The target was ribosome hibernation promoting factor: MQINLTGHHVDITEPLRGYVDTKFARLERHLDHVINAHVILSVEKLRQKAEATLLINGTSVFADAVHEDMYAAIDGLVDKLDRQVIKYKEKRQSYRGGKGVTESDSDDESLAN

The starting binder was a nanobody, numbered here sequentially along its chain: EVQLLESGGGEVQPGGSLRLSCAASGFDINSKSIHWYRQAPGKQREWVSTIPPSPDTLYAESVKGRFTISRDNAKNTLYLQMSSLRAEDTAVYYCARDRGLYIPSFVWGQGTLVTVKP

Predicted starting complex, target first:
């Protein structure tokens, strides 16, 4: 997994980078393909915000989380992404050679396809 | 007022052990990420270990397997258990908390000196 990590008014310290790398490695276990992640850590007033976009085989997945502590914000972010990545993997594995399953369960094109 | 007070430093032989303490006041130690940093004479401060609100602890490569970070929520105290100490571990050890404000900065303790002598 290729992780592009940016701080907006946040110093990207060695422990922050290590924490992001370690937590995002869990997401890669659900996927057979190399993916890219764009992660932004920022401060919004008195809240720490972690947000990311995952690029998986031409599809993008976005989540964010806020907390008083940045490491906890990263935990919340990864939990949200993990749920989305699991759903993506399950739908692709169970629906081969046809249209992807989406939130609307339509035969037509969807954002998940 | 947020304050951090380190203790437990001293002289030790190579291969020896020490446990450092960081007593916190003005906040609950289980609600924030707390760090250990160290500074050898003439060097910049370097990161040693971090304990976030979750139990997923982090270590610098140079101390991994030798140092263990922990906390005691009842005493509001952070610990660094150091073992297999080496001469290069000689430094002033600081605990630190992120201020969490718009300008990223740390609240630092005063430090405790660890000396590893031959």
């Amino acid at each position: 997994m290729q992780i592009n990590l940016t701080g907006h008014h946040v110093d990207i310290t060695e422990p922050l980078r290590g924490y992001v790398d370690t937590k995002f490695a869990r997401l890669e276990r659900h996927l057979d393909h190399v993916i890219n992640a764009h992660v932004i850590l920022s401060v919004e007033k008195l809240r720490q915000k972690a947000e990311a976009t995952l690029l998986i085989n031409g599809t993008s997945v976005f989540a964010d989380a806020v907390h008083e502590d940045m490491y906890a914000a990263i935990d919340g972010l990864v939990d949200k992404l993990d749920r989305q990545v699991i759903k993506y993997k399950e739908k692709r594995q169970s629906y081969r050679g046809g249209k992807g399953v989406t939130e609307s369960d339509s035969d037509d094109e969807s954002l998940a396809n | 007022e947020v304050q951090l007070l380190e203790s437990g430093g001293g002289e030790v032989q190579p291969g020896g052990s020490l446990r450092l303490s960081c007593a916190a006041s003005g906040f609950d130690i289980n609600s924030k990420s707390i760090h250990w940093y160290r500074q050898a004479p003439g060097k910049q401060r370097e990161w040693v270990s971090t304990i976030p609100p979750s139990p997923d602890t982090l270590y610098a490569e140079s101390v991994k397997g030798r140092f263990t970070i922990s906390r005691d929520n009842a005493k509001n105290t952070l610990y660094l258990q150091m073992s297999s100490l080496r001469a290069e571990d000689t430094a002033v050890y600081y605990c630190a908390r992120d201020r969490g404000l718009y300008i990223p900065s740390f609240v630092w303790g005063q430090g405790t000196l660890v000396t590893v002598k031959p």

Every structure and every effect on binding described here came from a computational model of the interface, not from measurement.

Binding after P55->G, in the binder's CDR2, was predicted to be stronger. Neither proline nor glycine held a lasting contact with the target, although over in CDR3 the binder's L101 now settled against target L46. Freeing the backbone from the proline ring may have helped CDR2 seat itself, but the local contacts offered no explanation. This variant became the template.

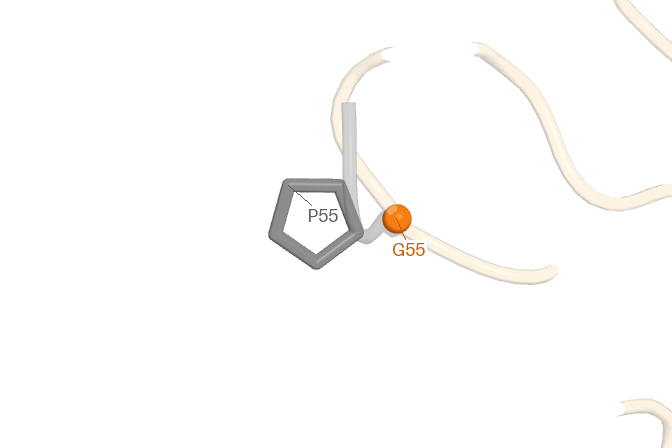
P55->G, with the old side chain in gray and the new in orange; target residues, blue in the close-ups, are too distant to appear here. In every panel, a dashed line is a polar contact in that particular model; the text counts only contacts that most of the models share.

With I103->T in CDR3, the modelled complex was about as tight as the template's. Isoleucine had rested on target V10, and the smaller, more polar threonine found no regular partner. That hydrophobic contact apparently counted for little, and the template was unchanged.

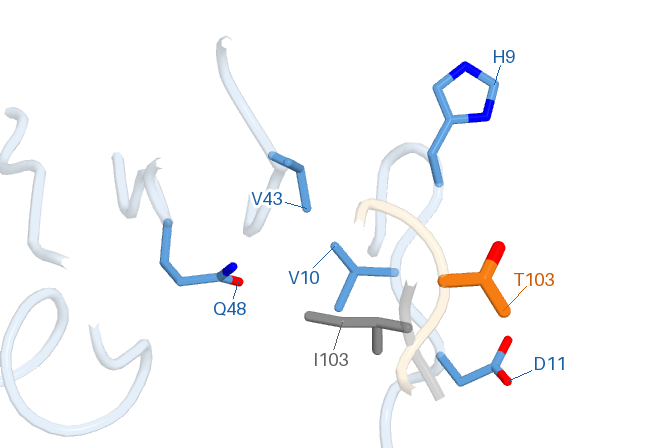
I103->T, with target H9, V10, D11, V43 and Q48.

The P104->V variant lost a great deal of predicted affinity. Proline had lain against target D11, whereas valine made no stable contact, and binder L101 also came away from target L46. Since valine is similar in size but cannot lock the backbone, the proline probably mattered for the shape it gave CDR3.

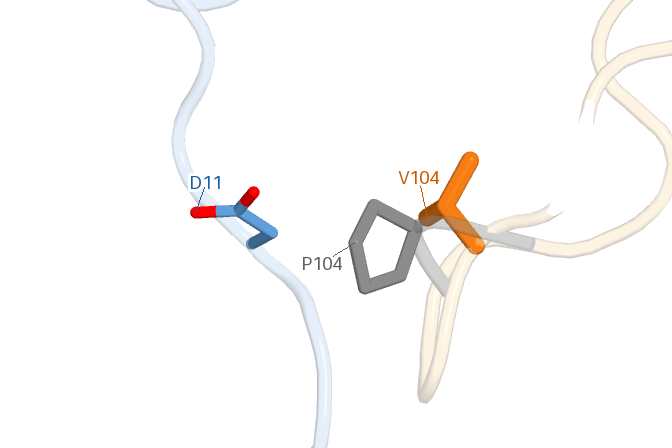
P104->V beside target D11.

S31->Y, in CDR1, appeared inconsequential for predicted binding and was not kept. Serine had only grazed target D69, and even the much larger tyrosine merely brushed target H67 and D69, as befits a position on the rim. Binder L101 again left target L46, this time at no evident cost, which suggested that this contact was dispensable.

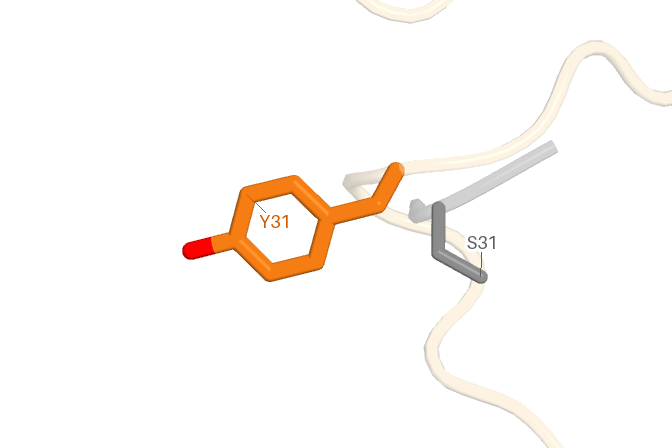
S31->Y, with no target residue near enough to be drawn.

Introducing D56->G was predicted to lower binding sharply. This CDR2 aspartate had leaned on target K23 and formed a salt bridge with it, and without it the binder could no longer be placed reliably. Losing the negative charge opposite a basic spot on the target helix was the likely cause, though a second glycine directly after binder G55 may also have left the loop too slack.

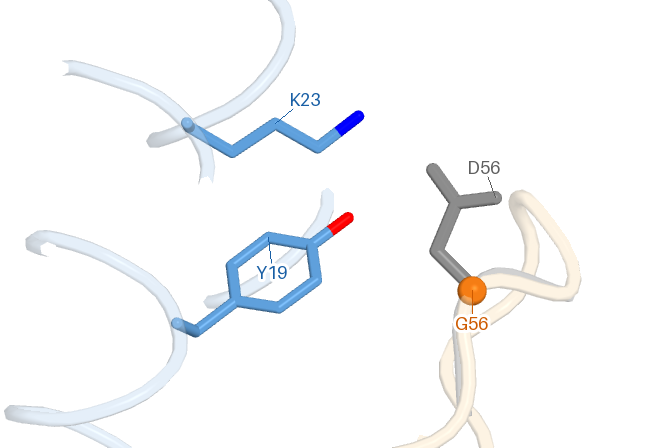
D56->G, with target Y19 and K23.

Computed binding after P52->M/P104->H was far weaker, with no dependable docking arrangement. In the template, binder P52 had nestled against target Y19 and Y71, and binder P104 against target D11. Two compact, rigid residues had given way to larger ones at once. Replacing P104 had already been costly alone, so the methionine's share could not be judged.

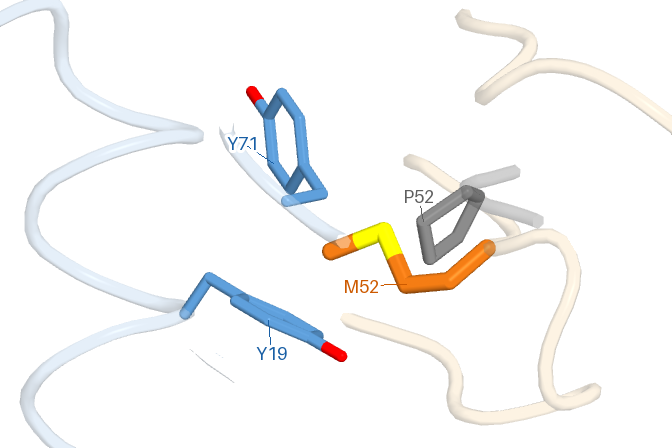
P52->M, with target Y19 and Y71.

The complex bearing S54->R/G100->H/I103->L was predicted to be about as tight as the template's. Arginine exchanged the serine's hydrogen bond to target Y19 for salt bridges with target D75 and D79, while binder D56 ended up near the like-charged target D75. In CDR3, histidine only skimmed target K45 and L46, and leucine gave up target V10 for a glancing touch on H9. Gains and losses may have cancelled, and the template stayed.

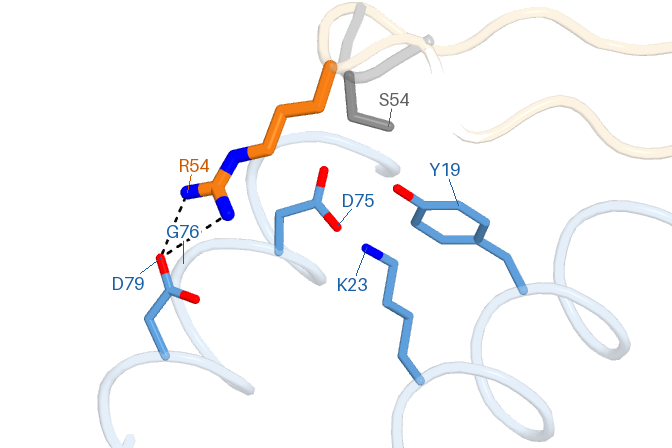
S54->R, with target Y19, K23, D75, G76 and D79.

The T50->G/L58->F/L101->I variant lost predicted affinity. Glycine removed the threonine's contact with target Y71, which phenylalanine now reached while keeping the leucine's partners, target P15 and Y19. Residue 101 of the binder moved from target L46 to V10 and V43. The whole binder shifted, parting its P52, P53 and P104 from target Y71, D69 and D11, respectively. New polar contacts, including a salt bridge from binder D56 to target R26, apparently did not make up for the disturbed fit.

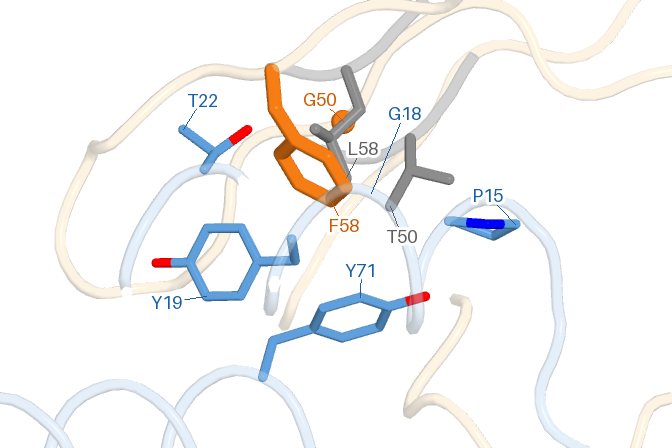
L58->F and T50->G, with target P15, G18, Y19, T22 and Y71.

S33->H/L58->M/I103->W appeared highly detrimental to modelled binding, and no convincing complex emerged. Binder S33 had hydrogen-bonded to target D69 through both backbone and side chain while sitting against target Y71. Binder L58 had covered target P15 and Y19, and binder I103 had met target V10. A histidine ring in the serine's close quarters was a plausible culprit, but the three mutations could not be separated.

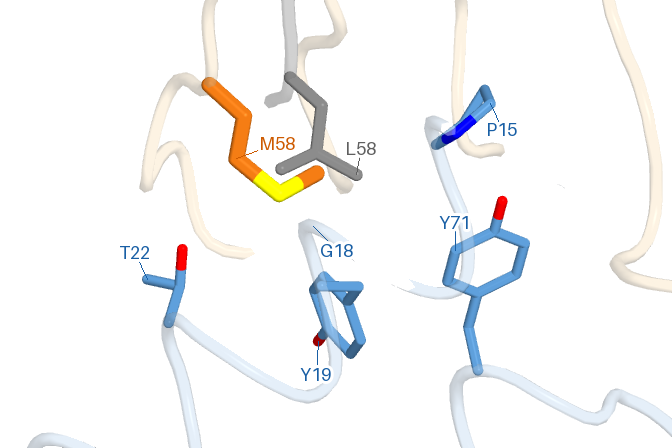
L58->M, with target P15, G18, Y19, T22 and Y71.

Introducing D56->G/L58->F was expected to reduce binding greatly, and the binder's position again became uncertain. The carboxylate that had paired with target K23 was gone, a change that had been very damaging by itself. Offering target P15 and Y19 an aromatic ring in place of leucine brought no rescue.

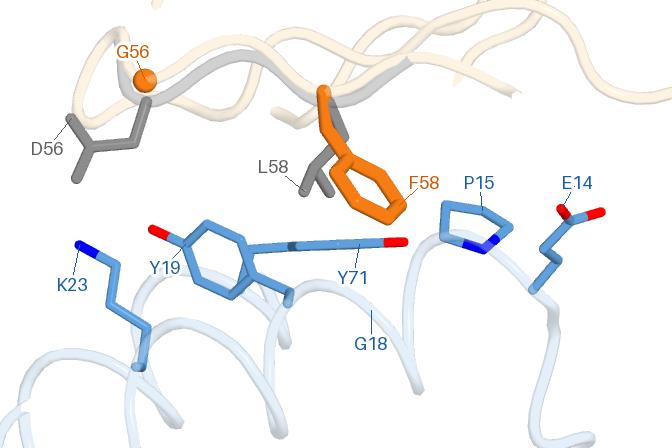
L58->F and D56->G laid onto the template's pose, with target E14, P15, G18, Y19, K23 and Y71.

Binding after K32->E/P52->Y/I103->N was predicted to be weaker. Glutamate put a negative charge next to target D69, and asparagine let go of target V10. Tyrosine still met target Y19 and Y71 and added hydrogen bonds to the backbone of target P15 and Y19, but the binder sat differently. Its S33 lost both hydrogen bonds to target D69, and its H35 slid from target Y71 to P15. Either charge repulsion or the tyrosine's bulk could have displaced it.

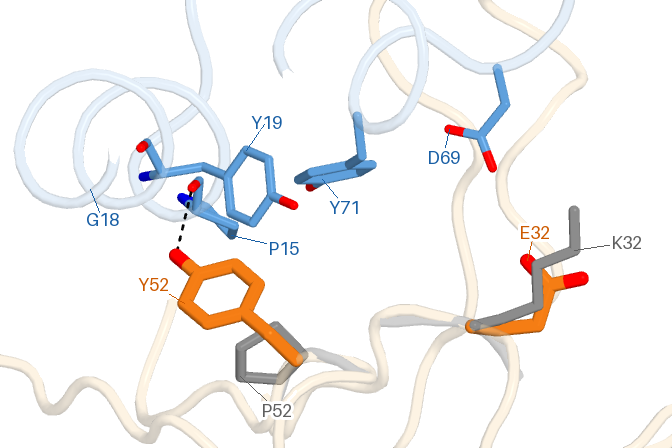
P52->Y and K32->E, with the old binder laid onto the new pose beside target P15, G18, Y19, D69 and Y71.

With S33->H/I103->L, the computed complex was far looser than the template's and had no well-defined geometry. Leucine at binder position 103 had been tolerated in an earlier combination, as had losing the contact with target V10. Suspicion therefore fell on the histidine, which was probably too large to fit against target D69 and Y71.

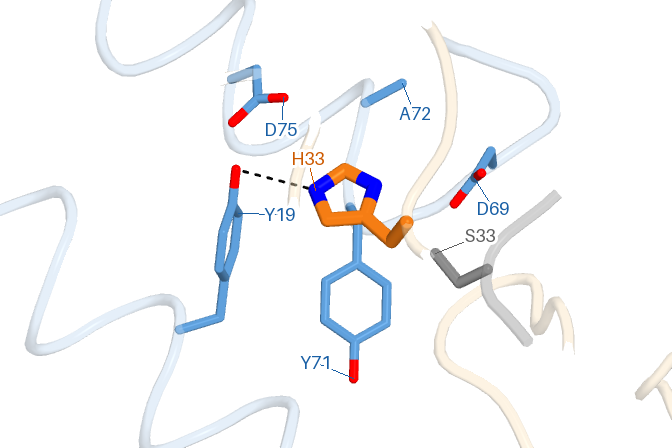
S33->H, with target Y19, D69, Y71, A72 and D75.

The S31->H/S33->A/Y102->N variant gained predicted affinity. Alanine gave up the side-chain hydrogen bond to target D69 but kept the backbone one and still lay against target Y71, suggesting that small size mattered more here than the hydroxyl. Histidine only grazed target D69, asparagine lightly touched target H9 where tyrosine had had no consistent partner, and binder P104 lifted off target D11. These contacts did not explain the gain or single out its source. All three mutations entered the template, joining P55->G.

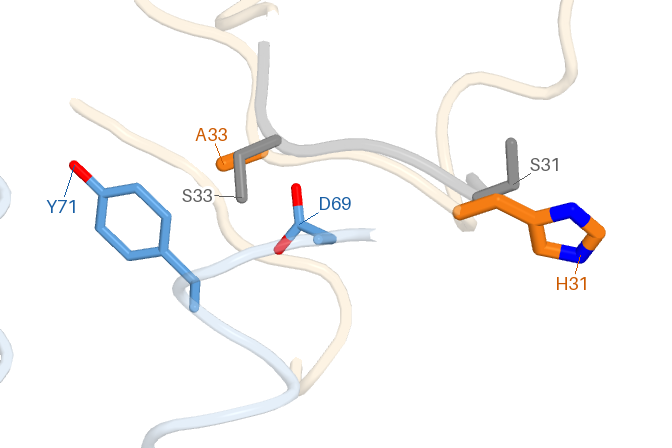
S33->A and S31->H, with target D69 and Y71.

D56->T/L58->W/G100->Y appeared severely harmful to predicted binding. In the new template the aspartate had formed salt bridges with target K23 and R26, and threonine engaged neither. Tryptophan retained target P15 and Y19 and added G18, while tyrosine preserved the glycine's backbone hydrogen bond to target Q48. Binder S105 and F106 even picked up target D11 and T13, respectively. The missing charge was thus the likeliest cause, in line with D56->G, although the two bulky rings could have contributed.

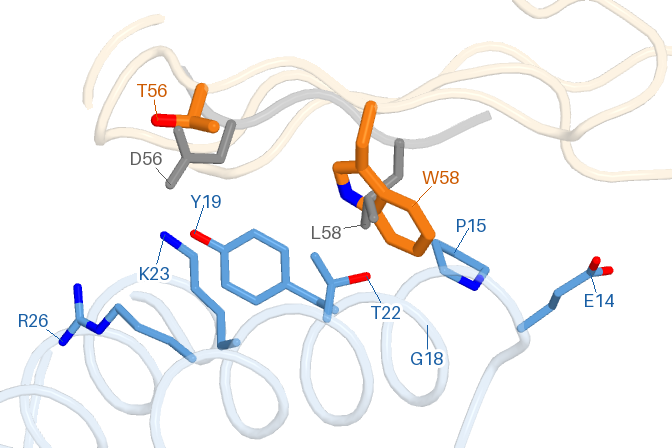
L58->W and D56->T, with target E14, P15, G18, Y19, T22, K23 and R26.

Introducing L101->M/I103->P was predicted to raise binding. Leucine had only skirted target H9, V10 and V43, whereas the longer, flexible methionine lay against the hydrophobic target L46. Proline gave up the contact that isoleucine had been making with target T13, yet its neighbours engaged: binder N102 pressed on target H9 and hydrogen-bonded to it, and binder P104 returned to target D11. The proline may have stiffened CDR3 in a useful shape, but neither mutation was tested alone. Both were carried into the template.

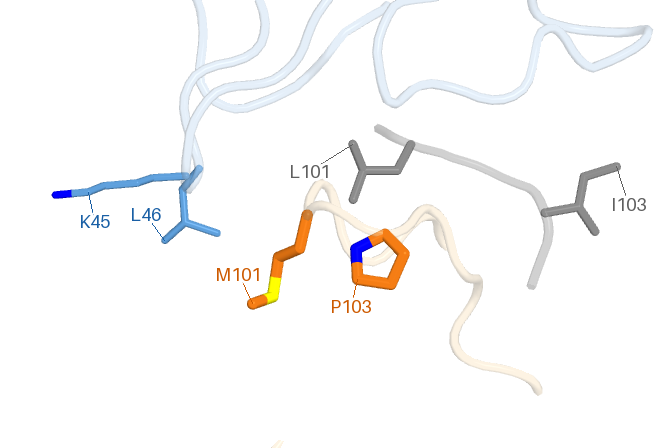
L101->M and I103->P, with the old binder laid onto the new pose beside target K45 and L46.

Modelled binding after P52->G/R99->F was much weaker. Where proline had fitted against target Y19 and Y71, glycine scarcely reached Y19. Binder P53 moved from target D69 to Y19, Y71 and A72, as though filling the vacancy, while binder T50 lost target Y71 and binder K32 lost its hydrogen bond to the backbone of target E68. Arginine had only brushed target L46 and phenylalanine found no partner, so the glycine seemed the more probable cause.

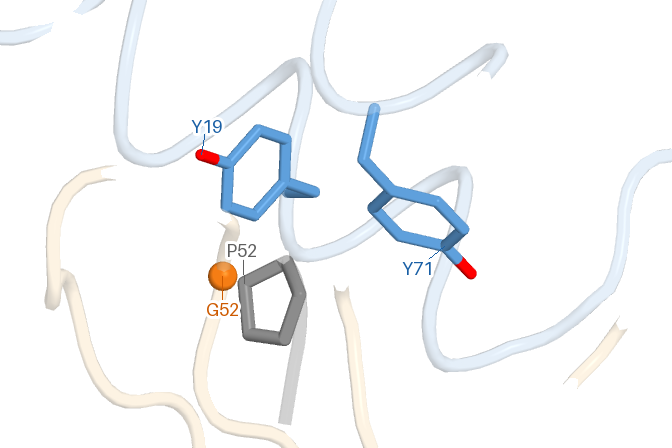
P52->G, with target Y19 and Y71.

The P52->Y/P104->N/F106->T variant lost predicted affinity by a wide margin. Tyrosine contacted target Y19 and Y71 and hydrogen-bonded to the backbone of target P15, and once more the binder shifted. Its K32 traded the backbone of target E68 for a salt bridge with D69, its A33 lost the backbone hydrogen bond to target D69, and its H35 left target Y71. Asparagine kept none of the proline's contacts with target H9, V10 and D11, while binder position 106 had no firm contact either way. Crowding in CDR2 and a loosened CDR3 probably both played a part.

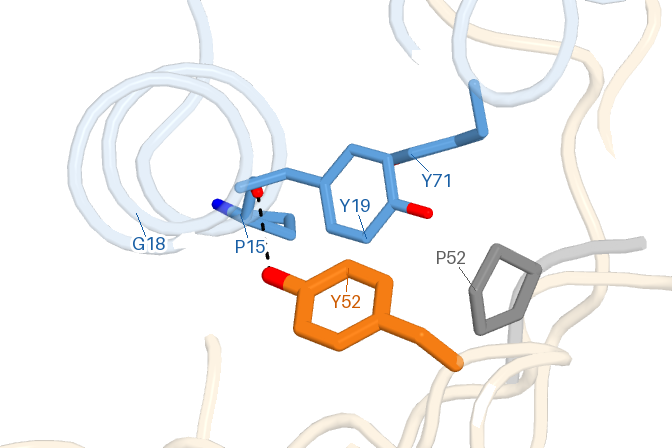
P52->Y, with target P15, G18, Y19 and Y71.

The best design overall therefore carried S31->H/S33->A/P55->G/L101->M/Y102->N/I103->P. It was predicted to bind far better than the starting nanobody, through a confidently modelled interface.

Its sequence was: EVQLLESGGGEVQPGGSLRLSCAASGFDINHKAIHWYRQAPGKQREWVSTIPPSGDTLYAESVKGRFTISRDNAKNTLYLQMSSLRAEDTAVYYCARDRGMNPPSFVWGQGTLVTVKP

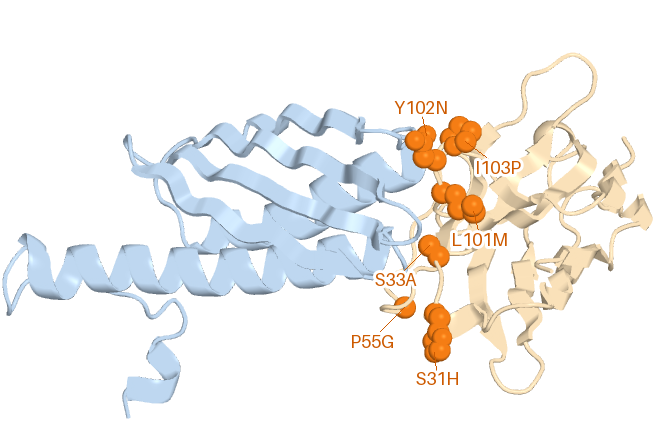
The final complex, with the target in pale blue, the binder in pale orange and the side chains that differ from the start as orange spheres.

Taken together, the predictions favored a close fit around target Y19, D69 and Y71. Binder A33, H35, T50 and P52 gathered around target Y71, supported by hydrogen bonds from binder K32, A33 and S54 to target E68, D69 and Y19, respectively. Binder position 33 was best kept small, as alanine or serine, and position 52 as proline. Along the target helix bearing Y19, the preferred arrangement had the binder's hydrophobic W47 and L58 over target P15 and an aspartate at binder position 56 facing target K23. In CDR3, the predictions favored M101 against target L46, N102 against target H9 and prolines at 103 and 104, the latter lying along target H9 to D11.

Binder positions 31 and 103 tolerated several side chains, and glycine was preferred to proline at 55. The clearest changes to avoid were removing the binder's D56 or P104. Histidine at 33, any replacement tried at 52 or 58, and an acid at 32 also accompanied weaker predicted binding, though only in combinations. Above all, the predictions favored keeping the compact core and its salt bridge intact while adjusting the loops around them.